Client: The target is a DUF1311 domain-containing protein from Falsigemmobacter: MRLSALLIPLVLSTPALAQSFNSAPTMECLNAAEPEGSREAGLCIGRSASACFETEGGGTTVGMADCLAAEVKLWDDLLNAAWTEAVAVAKAMDKDNKESSPNAPESEKSLREAQRAWISYRDATCRFEAERYFGGSVATLSASHCVMDLTALQAIRLRSMDRM

My starting minibinder is: NKEESLNEIKRFRKEMLHMLSKSQNPYLVIKLFRVFYKELKEEIEKRGMDEEVKRELEELGKLVDELYEKYKKEDEAQ

Predicted complex (target, then binder):
């Protein structure tokens, strides 16, 4: 059974969870900081990814990429939830304003234009940031860090607007 | 070659300090740059190092370690 012994090490790459992401460090910080303001909320960005780096396997370049991707996903979900609320508010404003004036501004149209412009800005900015490096893991991790920061700041901004 | 390696070390330092200065989470950033320094060091070592390159790489490593300890302490104080 010589071939079976050679395969066991590959199967023993078992915790696929060696870099473990826990959203609590970021979310607990955000929940406490948002009432204080957007600057305070900004200090929460990356806390879960930073903790993820300290888990087994999280400090490798692959592990760091996975940790950053998970925090990006967290902020993308927060952004999308805030976006849904922002669109609903804009639609309600447009309905009310049309009843008052046929030339009222179209808030939903402007909001969607702004979000599309922001997506283009983020993608171009983070591409530029990655190109400052020689490629490979450095460029990839720099792009991921940039996407995390800009996505989180946009999520914070939309969340603050919805509270008004 | 020597000029290429020295330019890479200078660029690394500049980009590290820039990203640290603008980041909302410099402790996270310095953890990234510790890994990036390890990779840079390995690449430069593969090319062979003269004494000036070796000295500059060691100075960069000391800076990376110093910044790591600084931001780790700041993170622990929060």
């Amino acid at each position: 059974m010589r071939l079976s012994a050679l395969l066991i090490p590959l199967v023993l790459s078992t915790p696929a969870l060696a870099q473990s992401f826990n959203s609590a460090p970021t979310m607990e910080c955000l929940n406490a900081a948002e009432p204080e303001g957007s600057r305070e909320a900004g200090l929460c960005i990356g806390r879960s990814a930073s903790a993820c780096f300290e888990t087994e396997g999280g400090g490798t370049t692959v592990g760091m990429a996975d940790c950053l991707a998970a925090e990006v996903k967290l902020w993308d979900d927060l952004l999308n939830a805030a976006w849904t609320e922002a669109v609903a508010v804009a639609k309600a404003m447009d309905k009310d304003n049309k009843e008052s004036s046929p030339n009222a501004p179209e808030s939903e149209k402007s909001l969607r234009e702004a979000q599309r412009a922001w997506i283009s800005y983020r993608d171009a900015t983070c591409r530029f940031e990655a190109e400052r490096y020689f490629g490979g893991s450095v460029a990839t991790l720099s792009a991921s860090h940039c996407v995390m920061d800009l996505t989180a700041l946009q999520a914070i901004r939309l969340r603050s607007m919805d509270r008004m | 070659n020597k000029e290429e390696s020295l330019n890479e070390i200078k660029r690394f330092r500049k980009e590290m300090l820039h990203m640290l200065s603008k980041s909302q989470n410099p402790y996270l950033v310095i953890k990234l740059f510790r890994v990036f320094y390890k990779e840079l060091k390995e690449e430069i070592e593969k090319r062979g190092m003269d004494e000036e390159v070796k000295r500059e790489l060691e100075e960069l490593g000391k800076l990376v370690d110093e910044l790591y300890e600084k931001y780790k302490k700041e993170d622990e104080a929060q």

How does it sit?

Consultant: Its second helix lays L28, L32, V35 and F36 across a largely nonpolar target surface that includes F53, M64, L68 and L141. Its first helix faces target E129, R132 and Y133, and the connecting loop meets target I45 and G46. All structures and binding effects here are computed, not measured.

Client: Binder S23 grazes target H145, while binder L28 nestles among target G46, A49, S50, F53 and L68. Does S23P with L28H leave binding unchanged?

Consultant: No, predicted binding drops sharply, and no reliable bound arrangement emerges. Proline may distort the loop, or histidine may be too polar for leucine's pocket. The starting design remains the incumbent, our best so far.

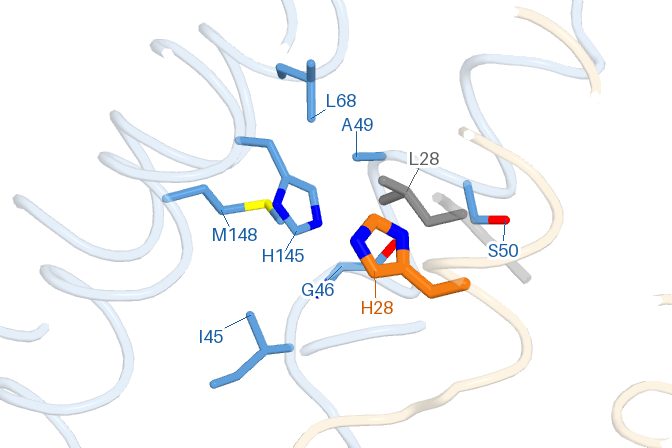
L28H near target A49, S50 and L68, with the old side chain gray, the new one orange and target residues blue. These views use one predicted model apiece and draw its polar contacts as dashes; the text counts only contacts that most of the models share.

Client: Binder N25 hydrogen-bonds to the target backbone at I45 and G46, and binder F36 rests on target V138 and L141. Is N25V with F36I likely to strengthen binding?

Consultant: No, it probably weakens it greatly, and the binder cannot be placed with confidence. Valine's side chain cannot make those hydrogen bonds, though either replacement could be responsible.

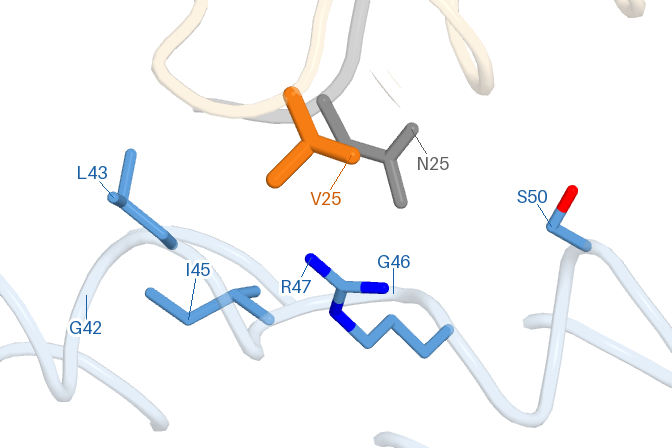
N25V near target I45, G46 and R47.

Client: Q24, in the binder's loop, touches target G42. How does Q24M change affinity?

Consultant: It is predicted to stay about the same. Methionine also reaches target I45, apparently to little benefit, so the incumbent stays.

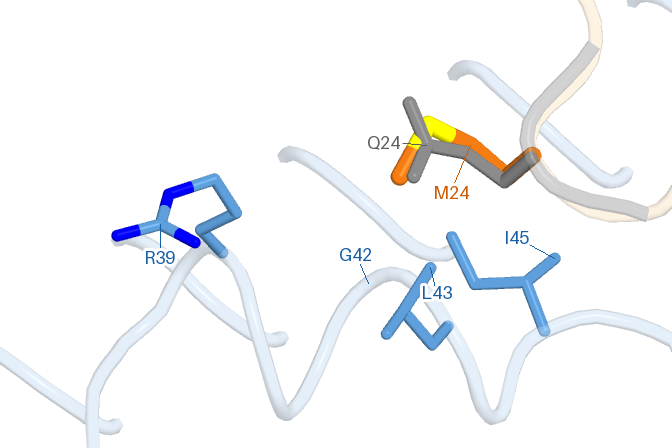
Q24M beside target G42 and I45.

Client: On the binder's first helix, E15 forms a salt bridge with target R132 and leans on Y133. Does the E15D variant weaken or strengthen the association?

Consultant: Neither, in the predictions. The shorter aspartate keeps the ring contact but loses the bridge, suggesting that this charge pair is dispensable.

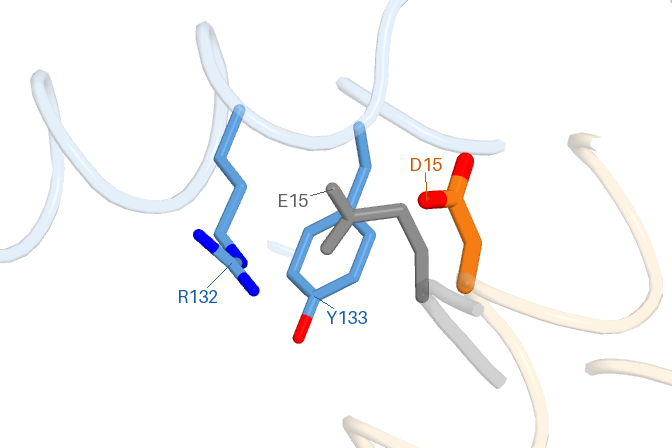
E15D beside target R132 and Y133.

Client: Binder L28 fills the pocket by target F53, and binder F36 covers target V138 and L141. Does L28A with F36I leave binding unchanged?

Consultant: No, computed binding falls steeply. Isoleucine keeps both partners, whereas alanine only skims target G46, S50 and F53. An underfilled pocket is the likely cause, although F36I may contribute.

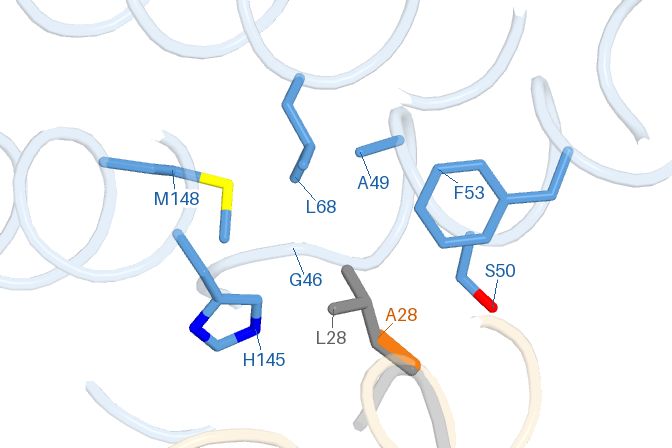
L28A among target G46, S50, F53 and L68.

Client: R11, on the binder's first helix, brushes target Y133. Is R11K likely to strengthen binding?

Consultant: No, it is predicted to be neutral. Lysine keeps the positive charge and only brushes target R132, so the contact stays marginal.

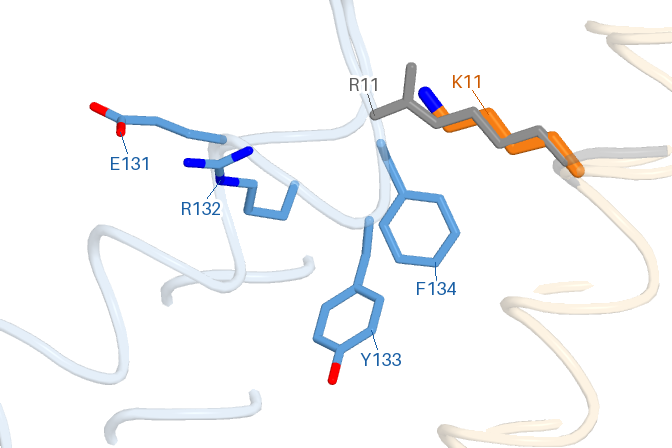
R11K near target R132 and Y133.

Client: Binder E8 has no lasting target contact, while binder N25 bonds to the target backbone. How does E8W with N25E change affinity?

Consultant: It is expected to lower it greatly. Tryptophan finds no steady partner, and glutamate merely grazes target I45 and S50. Unlike asparagine, charged glutamate cannot donate hydrogen bonds, a plausible cause that this pair cannot isolate.

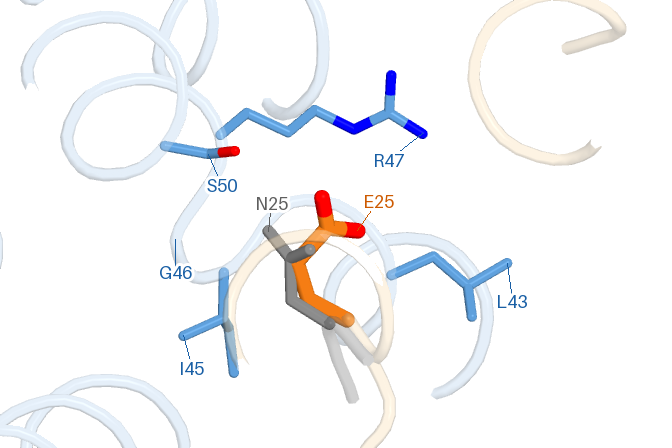
N25E near target I45, G46 and S50.

Client: L32, on the binder's second helix, sits against target F53 and M64. Does the L32M variant weaken or strengthen the association?

Consultant: It strengthens the modelled association. Methionine keeps both contacts and adds target L141, probably because its longer, flexible chain spans this nonpolar patch better. Binder S23 and Q24 also gain hydrogen bonds to target H145 and D149, respectively. This variant becomes the incumbent.

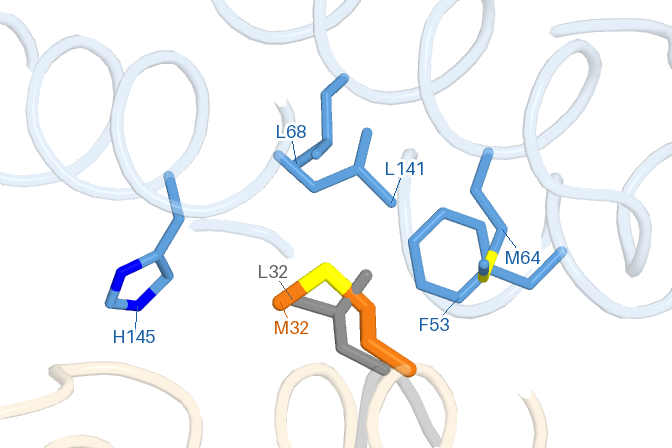
L32M among target F53, M64 and L141.

Client: Binder M19 lies against target Y133, S142 and H145, and binder E39 now hydrogen-bonds to target T61. Does M19W with E39H leave binding unchanged?

Consultant: No, predicted binding is much weaker. Tryptophan keeps those neighbors and bonds to target Y133, but histidine loses the T61 bond, and binder Q24 lets go of target D149 and L153. Added bulk may displace the loop, or the lost glutamate may matter.

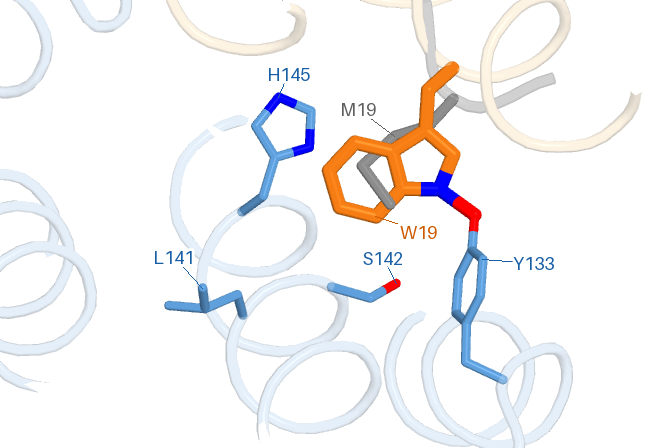
M19W beside target Y133, S142 and H145.

Client: Binder F12 has no steady target partner. Binder K31 bonds to target S50, rests on F53 and forms a salt bridge with E54. Is F12M with K31N likely to strengthen binding?

Consultant: No, it is predicted to weaken it. Methionine stays out of contact, and asparagine retains only target F53, probably because it lacks lysine's reach and charge. An indirect effect of F12M remains possible.

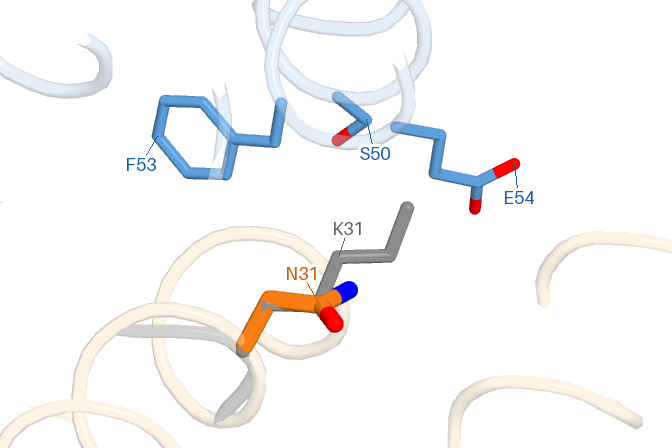
K31N beside target S50, F53 and E54.

Client: K22, on the binder's first helix, pairs with target E129. How does K22R change affinity?

Consultant: Predicted affinity hardly moves. Arginine makes the same salt bridge, so either positive side chain seems to serve.

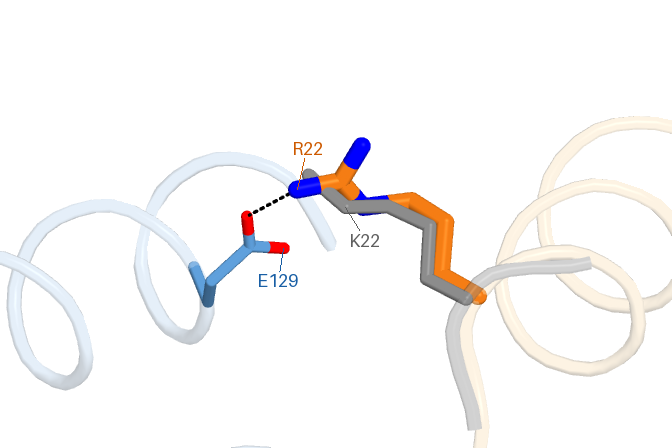
K22R beside target E129.

Client: Binder L17 has no stable target contact, and D75, on its third helix, just reaches target R47. Does the variant with L17Y and D75Q weaken or strengthen the association?

Consultant: It strengthens it, by prediction. Glutamine settles against target R47, tyrosine stays off the interface, and binder H18 gains a hydrogen bond to target E129. Glutamine's extra length may help, but tyrosine could act indirectly. Both enter the new incumbent.

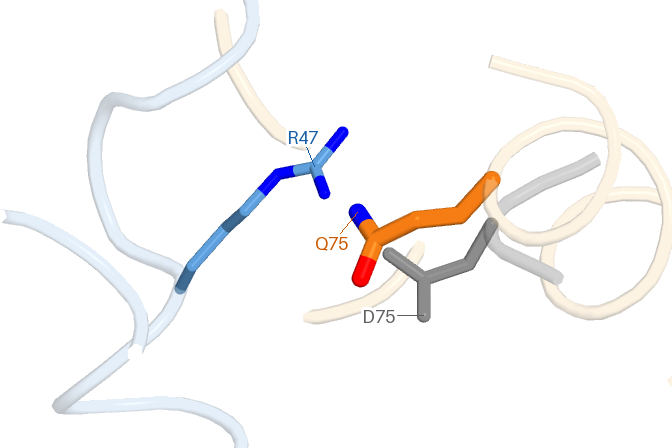
D75Q beside target R47.

Client: Binder L28 now touches target M148 as well as its original pocket. Does L28N leave binding unchanged?

Consultant: No, computed binding goes down. Asparagine hydrogen-bonds to target G46 and S50 but gives up A49, L68 and M148. The polar bonds apparently cannot repay the lost hydrophobic packing.

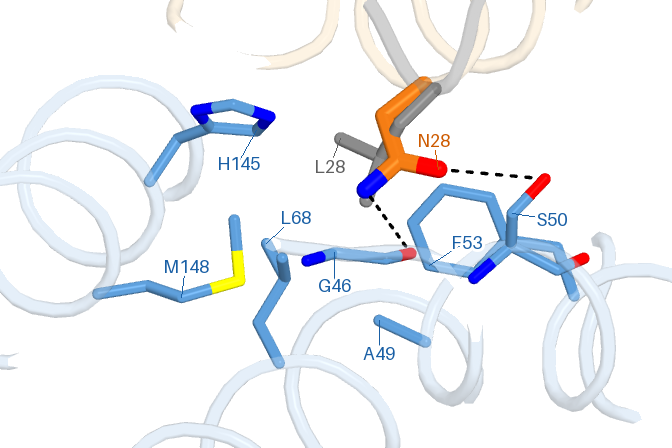
L28N among target G46, S50, L68 and M148.

Client: Binder H18 bonds to target E129 and R132 and leans on Y133, while binder Y27 skims target S50. Is H18Q with Y27F likely to strengthen binding?

Consultant: No, the expected effect is neutral. Glutamine bonds to target R132 and Y133, and phenylalanine still skims S50, so the lost hydroxyl seems unimportant. Neither is kept.

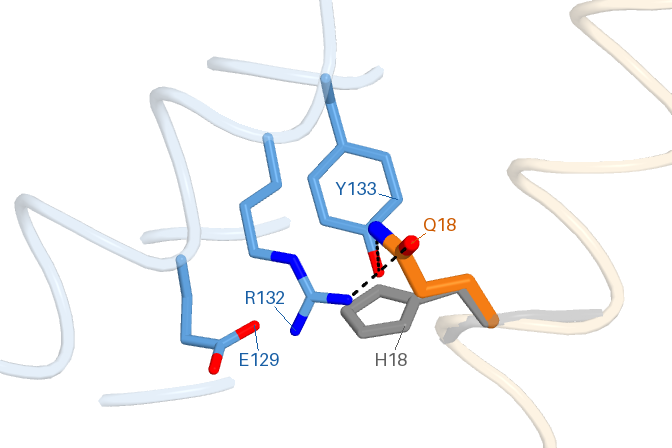
H18Q beside target E129, R132 and Y133.

Client: How does H18Q alone change affinity, given histidine's bonds to target E129 and R132?

Consultant: It leaves predicted affinity about the same. Glutamine again trades target E129 for Y133 as a bonding partner, apparently an even exchange.

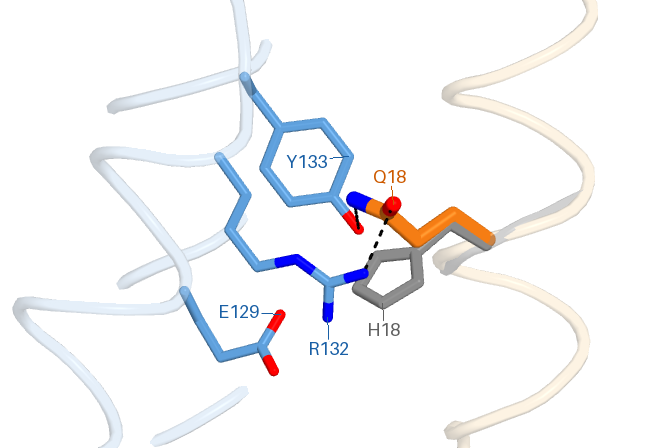
H18Q as a single replacement, near target E129, R132 and Y133.

Client: Which design is best overall?

Consultant: The incumbent carrying L17Y, L32M and D75Q, which has a confidently modelled interface and is predicted to bind far better than the start: NKEESLNEIKRFRKEMYHMLSKSQNPYLVIKMFRVFYKELKEEIEKRGMDEEVKRELEELGKLVDELYEKYKKEQEAQ

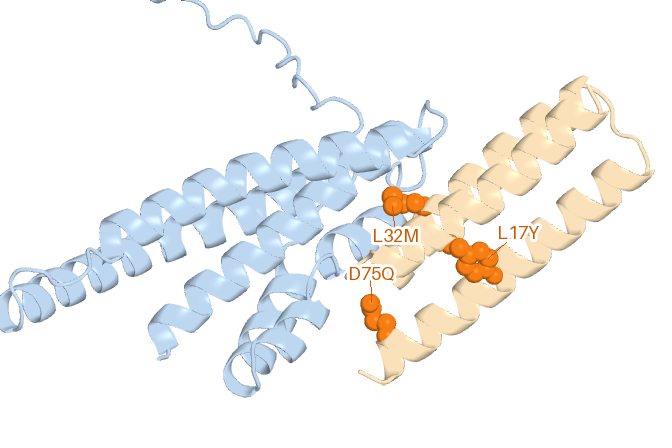
The final complex, with the target pale blue, the binder pale orange and the L17Y, L32M and D75Q side chains as orange spheres.

Client: What does this target want from a binder?

Consultant: The predictions favor a hydrophobic center, with leucine at binder position 28 filling the pocket and methionine at 32 spanning target F53, M64 and L141. Paired replacements suggest, less firmly, keeping binder N25 for backbone hydrogen bonding, K31 for its reach and charge, M19 and F36 for packing, and E39 for its bond to target T61. Binder Y17 and Q75 are favored together, while positions 11, 15, 18, 22, 24 and 27 tolerate the modest replacements tried.

The clearest thing to avoid is a polar residue at binder position 28. Alanine there, proline at 23, valine or glutamate at 25, and extra bulk at 19 also look unfavorable, though each appears only alongside another replacement.